Biochemist: The target is an OmpR/PhoB-type domain-containing protein from Sphingomonadales: MLSNHNFIPDVTACFCPNCGCNLRESERLAYGNIVIDERGDLWFEGQPLLLTRCQHLIVEALVRAKGRGLTRSFLATIIGGEIYDQTISKYIQRARDSFRHIEPGFDQITSLRGFGAYRWECRTSL

The starting design is a 63-residue minibinder: QNEDEDLADLLRFMIRILRRRLGLPEGAKVSEEEAMRFFKDQGFSIGESPERIKKILKEVLKQ

Modelled complex:
């Protein structure tokens, strides 16, 4: 067993070897029909939802905000770097499209026009 | 369970994101000033005063 060692952390372990951050650090959140599990994975209507990194961070922020509006500028800060506000609108629409593959009537990411913001609308599980 | 706990959960998520952007390890100290600078605009857009965000942030950063 060439790669097995009792004292070597599992390669899926929670810590990054470069910065020491915990790679599995999210608490599980159930919020109506969406779940963010302890690994950070998204489950919508009981089905796994795979989003790109930027879409995932935006959706997680909106869900954890629990109906509070988050501005495009704030969401750009969340996904980091030199992201322009217009790019946020594209990520939001792509996230909606991904949800609609599970639920064609998906309407739980709403735009707060006049504020340049978005919010997550809670729905009960079906 | 209550609005303070909900806000604290959001702030903990935001601090985790900030740590990753700064290259800090999990649990690493983030100063209150640095965190407040990161959150500044969101206080008005989510209906929370800077004072309330700061109050709850102090509790989050103690952990």
């Amino acid at each position: 067993m060439l790669s097995n060692h009792n004292f070597i952390p599992d390669v899926t372990a929670c810590f990054c070897p470069n910065c020491g951050c915990n790679l599995r650090e999210s608490e599980r959140l159930a919020y109506g029909n969406i779940v963010i599990d302890e690994r950070g994975d998204l489950w919508f209507e009981g089905q796994p939802l795979l989003l790109t990194r930027c879409q995932h961070l935006i959706v997680e922020a909106l869900v954890r905000a629990k109906g509070r509006g988050l501005t495009r500028s704030f969401l750009a800060t969340i996904i980091g770097g030199e992201i322009y506000d217009q790019t946020i609108s594209k990520y939001i629409q792509r996230a909606r499209d991904s949800f609609r593959h599970i639920e064609p009537g998906f309407d739980q990411i709403t735009s707060l026009r006049g504020f340049g913001a978005y919010r997550w609308e809670c729905r009960t599980s079906l | 369970q209550n609005e303070d706990e909900d806000l604290a959960d959001l702030l903990r998520f935001m601090i985790r994101i900030l740590r990753r952007r700064l290259g800090l390890p999990e649990g690493a100290k983030v100063s209150e000033e640095e965190a407040m600078r990161f959150f500044k605009d969101q206080g008005f857009s989510i209906g929370e005063s800077p004072e309330r965000i700061k109050k709850i942030l102090k509790e989050v950063l103690k952990q």

Where do they meet?

Structural biologist: The binder's first helix lays Leu10, Phe13, Met14 and Ile17 across a target patch that includes Ala61, Ala65, Phe74 and Ile78. At its rim, acidic binder residues pair with target Lys66 and Arg68. All structures and binding outcomes here are computed, and none has been measured.

Biochemist: What does the first step, E26T, do?

Structural biologist: Binder Glu26, in a loop, rests against target Cys21 and hydrogen-bonds to Asn22. The variant scores level with the reference, meaning the best design so far. Threonine's placement is uncertain, and the substitution is not kept.

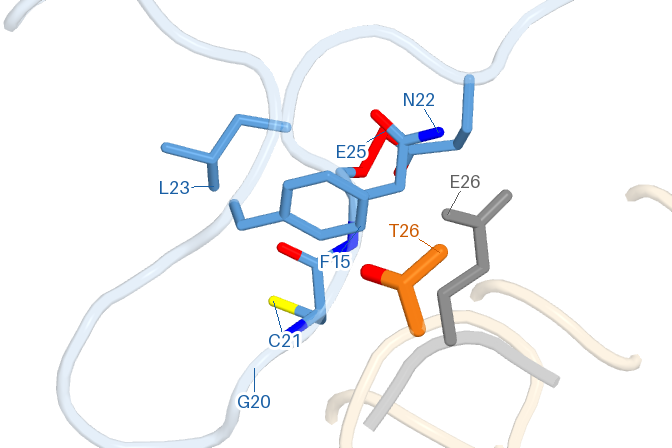
E26T overlaid on the earlier pose near target Cys21 and Asn22, with the old side chain gray, the new one orange and target residues blue. These views use one predicted model apiece and draw its polar contacts as dashes; the discussion ignores those that don't recur across predictions.

Biochemist: And R52E, in the third helix?

Structural biologist: Binder Arg52 sits near another positive charge, target Arg68. Predicted binding is about the same, so arginine stays. Reversing the charge could relieve repulsion, but there is no reliable pose to check.

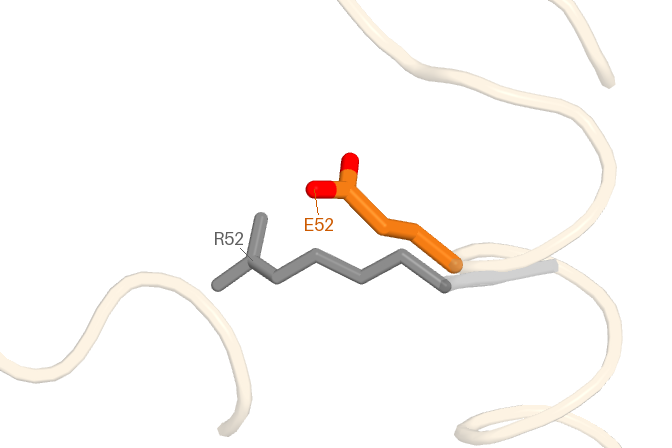
R52E, with no target residue close enough to draw.

Biochemist: What about L10Y?

Structural biologist: Binder Leu10 lies against target Arg64 and Ala65. Tyrosine is predicted to bind worse and is dropped. Its position is unresolved, though its hydroxyl may be costly to bury in this largely nonpolar patch.

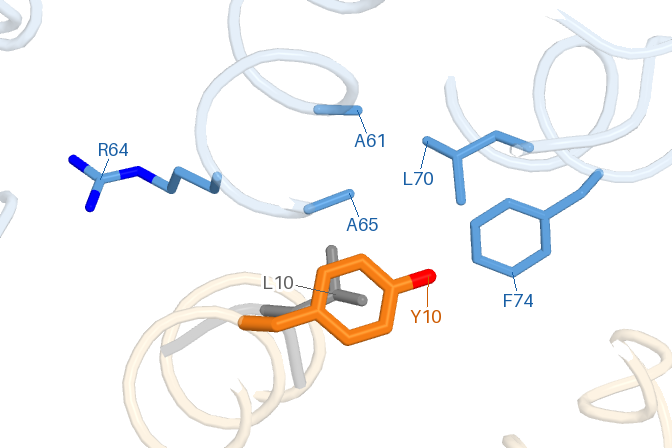
L10Y among target Ala61, Arg64, Ala65, Leu70 and Phe74.

Biochemist: How does E26R+F38Y fare?

Structural biologist: Binder Glu26 contacts target Cys21 and Asn22, while Phe38, in the second helix, meets target Thr77. The pair roughly ties with the reference and is set aside. Neither new side chain can be placed with confidence.

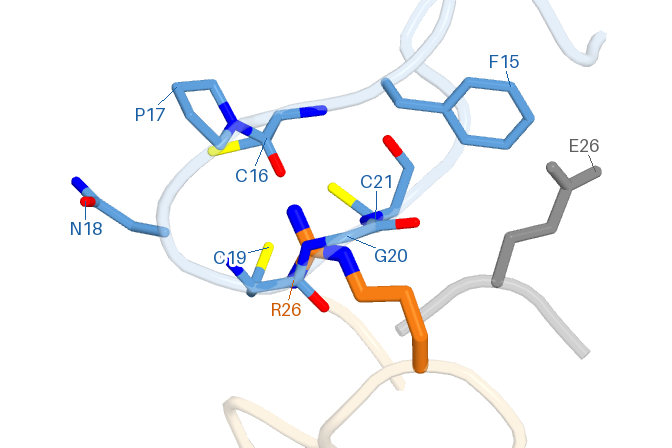
E26R overlaid on the earlier pose, beside target residues Phe15 through Cys21.

Biochemist: What happens with R21V?

Structural biologist: Arg21, in the binder's first helix, hydrogen-bonds to the backbone of target Thr77. The substitution is predicted to stabilize the complex and enters the reference. Valine only grazes Thr77, but the binder shifts, bringing its Phe38 onto target Phe74 and losing some contacts, including the salt bridge from its Asp9 to target Lys66. The benefit may come from that repositioning.

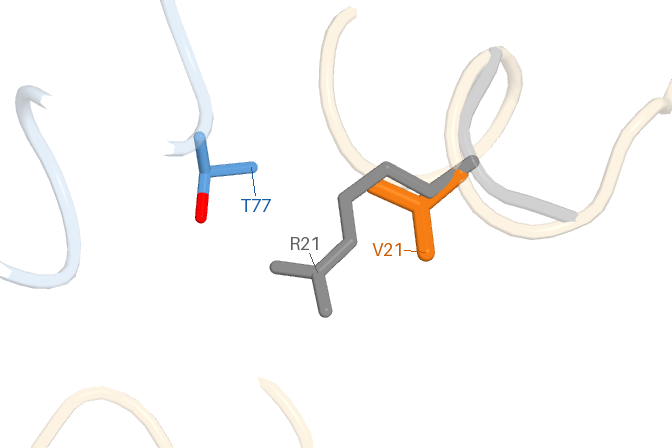
R21V near target Thr77, with the old binder overlaid on the new pose.

Biochemist: And D6F+F38W?

Structural biologist: Asp6, in the binder's first helix, forms a salt bridge with target Lys66, and binder Phe38 leans on target Phe74. The variant scores far below the reference and is rejected. No dependable pose emerges; lost charge pairing, added bulk or both could be responsible.

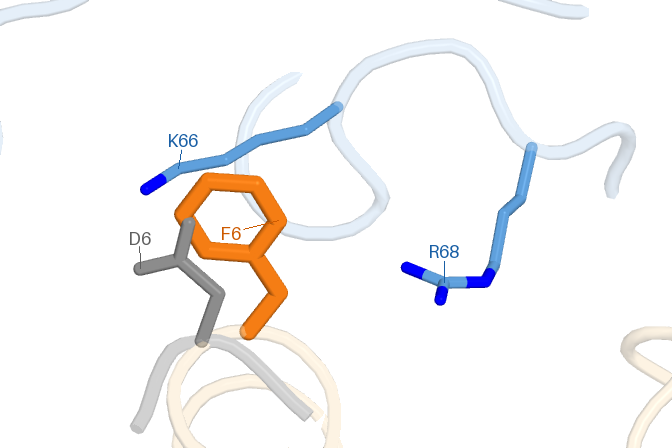
D6F beside target Lys66 and Arg68.

Biochemist: What does L10F+M14I do?

Structural biologist: Binder Leu10 now touches target Ala65, and binder Met14 touches target Phe74. The pair outperforms the reference in silico and replaces it. Phe10 spans target Arg64, Ala65, Leu70 and Phe74, while Ile14 reaches Phe74 and Ile78. The pose shifts, adding a backbone hydrogen bond between binder Ile46 and target Gly69. Fuller nonpolar packing, without tyrosine's hydroxyl, probably helps, though neither substitution can be credited alone.

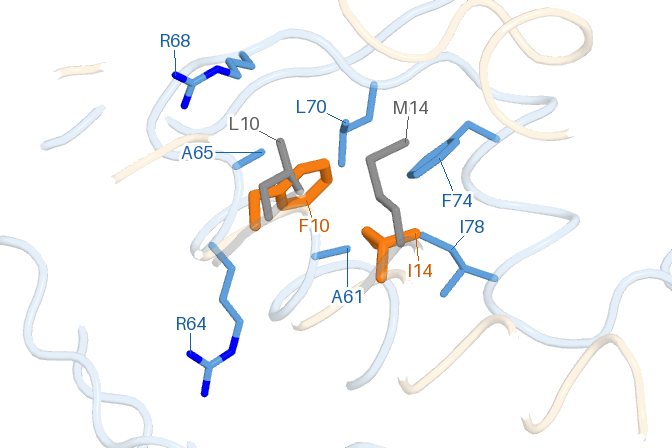
L10F+M14I against target Arg64, Ala65, Leu70, Phe74 and Ile78.

Biochemist: How about D6W+R19Y?

Structural biologist: Binder Asp6 still pairs with target Lys66; Arg19, further along the first helix, has no lasting contact. This step is predicted to destabilize the complex and is discarded. Trp6 meets target Ala65 and Arg68, and Tyr19 finds target Pro17, but the binder moves. Losing the Lys66 salt bridge and the Gly69 hydrogen bond may outweigh the new contacts.

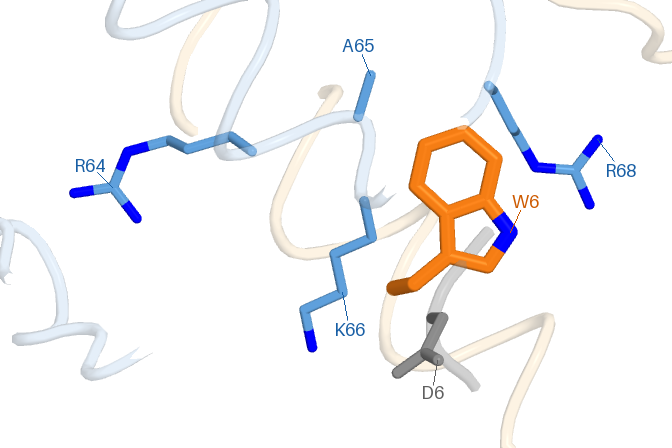
D6W near target Arg64, Ala65, Lys66 and Arg68.

Biochemist: And G43D+S45M, in the loop after the second helix?

Structural biologist: Binder Gly43 just brushes target Thr71, as binder Ser45 does target Arg68 and Gly69. The variant is predicted to bind far better and becomes the reference. Asp43 remains marginal, but Met45 settles against target Arg68 and Leu70, and binder Phe44 gains a backbone hydrogen bond to target Thr71. Methionine's long nonpolar chain may anchor the loop, and replacing glycine may stiffen it; their contributions cannot be separated.

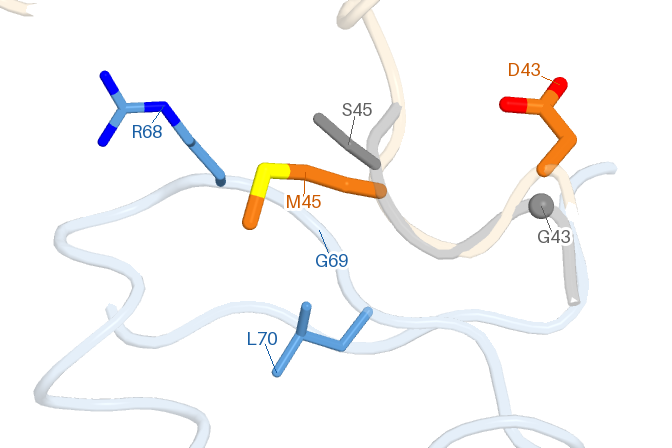
G43D+S45M with target Arg68, Gly69 and Leu70.

Biochemist: What comes of F13L?

Structural biologist: Binder Phe13 covers target Glu60, Ala61 and Arg64. Leucine underperforms in silico by a wide margin, so phenylalanine stays. Of those partners only Arg64 remains, and binder Ile14 loses target Ile78. The broad ring apparently covers a surface that leucine cannot.

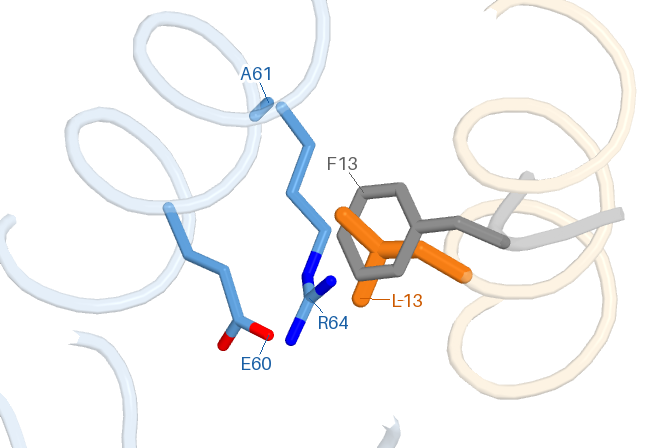
F13L facing target Glu60, Ala61 and Arg64.

Biochemist: And L18M?

Structural biologist: Leu18, in the binder's first helix, makes no consistent target contact. Methionine scores above the reference and is carried forward. It has no regular partner either, but target Ile78 now meets binder Phe38 instead of Ile14, and binder Glu3 gains a backbone hydrogen bond with target Arg68. Internal repacking is possible, although the contacts do not clearly explain the gain.

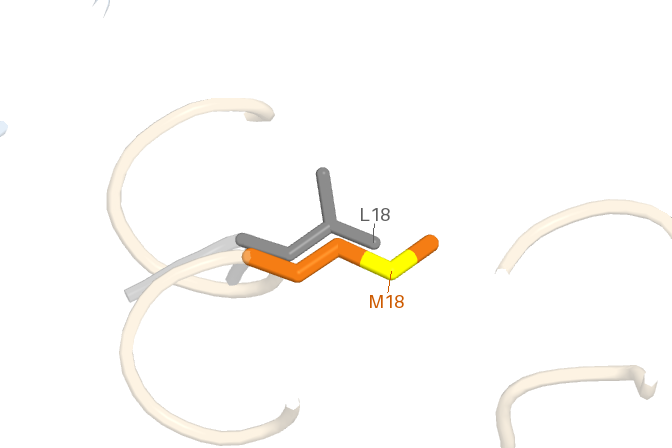
L18M, with no target residue within drawing range.

Biochemist: What about F38M+F44H?

Structural biologist: Binder Phe38 rests on target Thr77 and Ile78; binder Phe44 touches target Phe74 and bonds to the Thr71 backbone. Together the substitutions are predicted to destabilize the complex greatly, and neither is kept. Met38 loses Ile78, while His44 preserves both contacts with a smaller, more polar ring. Either could weaken the hydrophobic packing.

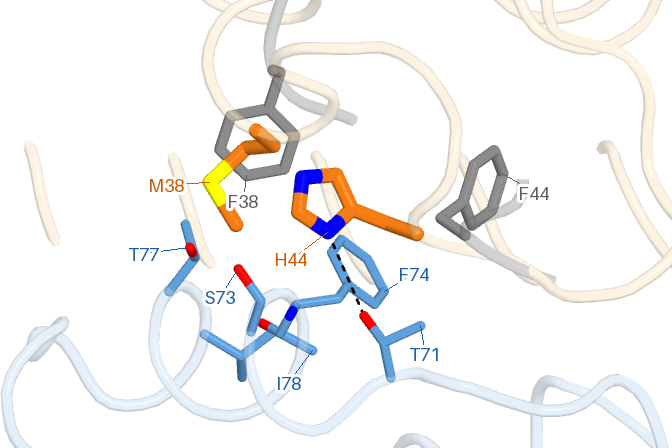
F38M+F44H around target Thr71, Phe74, Thr77 and Ile78.

Biochemist: How does N2P+E32V compare?

Structural biologist: Neither Asn2, near the binder's amino terminus, nor Glu32, in its second helix, steadily touches the target. The variant scores about even, leaving the reference unchanged. Binder Ile46 picks up target Ala117, but neither new residue engages the target.

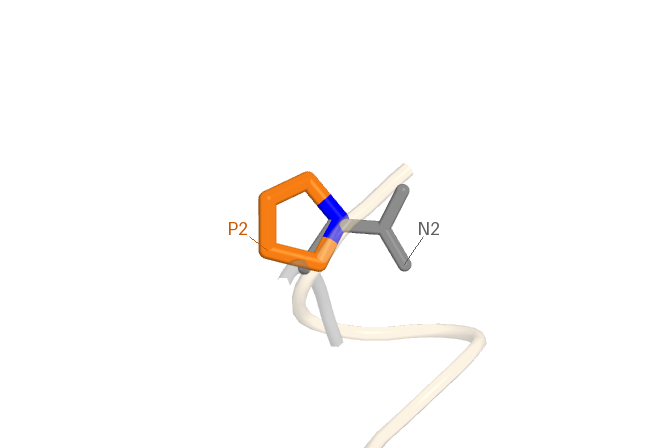
N2P from the paired substitution, with no target residue near enough to show.

Biochemist: And N2P alone?

Structural biologist: Binder Asn2 again starts without a partner. Predicted binding hardly changes, and asparagine is retained. Proline also finds no stable contact, suggesting this position contributes little.

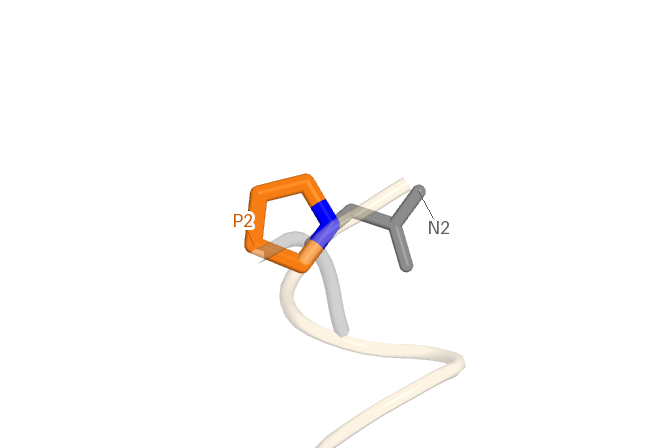
N2P alone, with no target residue in drawing range.

Biochemist: What does F38W do by itself?

Structural biologist: Binder Phe38 sits against target Thr77 and Ile78. Tryptophan is predicted to bind worse and is not adopted. Like methionine, it keeps Thr77 but loses Ile78, so shape seems to matter more than bulk.

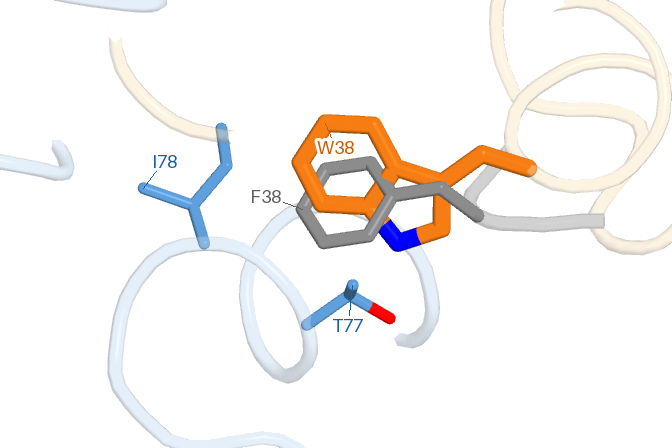
F38W beside target Thr77 and Ile78.

Biochemist: And E26P?

Structural biologist: In the current reference, binder Glu26 has no persistent target contact. Proline performs about equally in silico and is left out. It makes none either, consistent with a tolerant loop position.

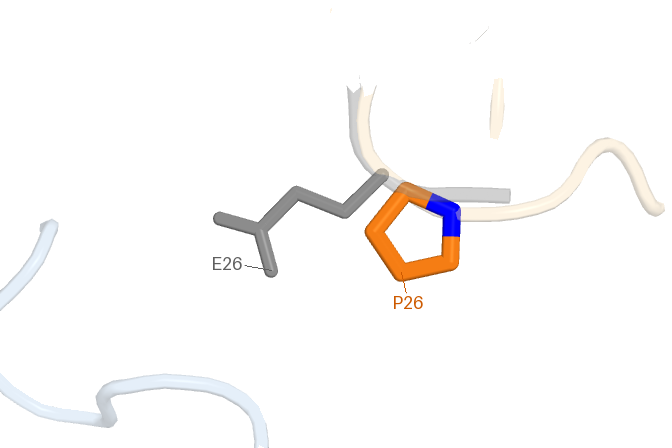
E26P, with no target residue close enough to appear.

Biochemist: What about K40E?

Structural biologist: Lys40, in a binder loop, lightly touches target Ser73 and Thr77. Glutamate scores below the reference, so lysine stays. Those glancing contacts disappear, while binder Ile14 regains target Ile78. The charge reversal may matter, but the contacts leave the result unexplained.

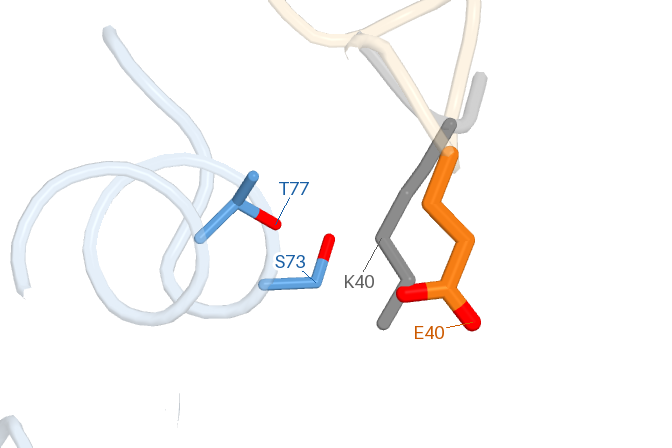
K40E near target Ser73 and Thr77.

Biochemist: Which design comes out best overall?

Structural biologist: The one carrying L10F+M14I+L18M+R21V+G43D+S45M, which has a confidently modeled interface and is predicted to bind far better than the start: QNEDEDLADFLRFIIRIMRRVLGLPEGAKVSEEEAMRFFKDQDFMIGESPERIKKILKEVLKQ

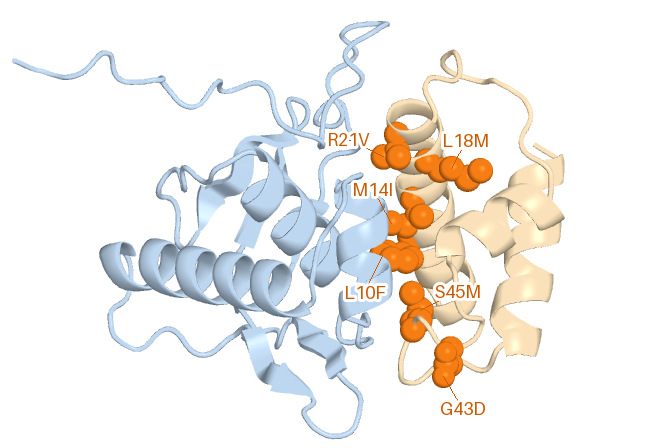
The final complex, with the target pale blue, the binder pale orange and side chains that differ from the start as orange spheres.

Biochemist: So what does this target want from a binder?

Structural biologist: The predictions favor well-fitted nonpolar side chains over target Ala61, Ala65, Leu70, Phe74 and Ile78. The binder's first helix supplies the rings of Phe10 and Phe13, followed by branched Ile14, Ile17 and Val21, while its Phe38, Phe39 and Phe44 gather around the target helix bearing Phe74. They also favor a binder loop that lays Met45 against the target and makes backbone hydrogen bonds to target Gly69 and Thr71. At the rim, acidic binder Asp6 and Glu48 complement target Lys66 and Arg68.

On the binder, the models argue against tyrosine at 10, leucine at 13, tryptophan at 38 and glutamate at 40. Aromatics at 6, methionine at 38 and histidine at 44 also look unfavorable, though each appears only in a pair. The substitutions tried at 2, 26, 32 and 52 offer no clear predicted gain.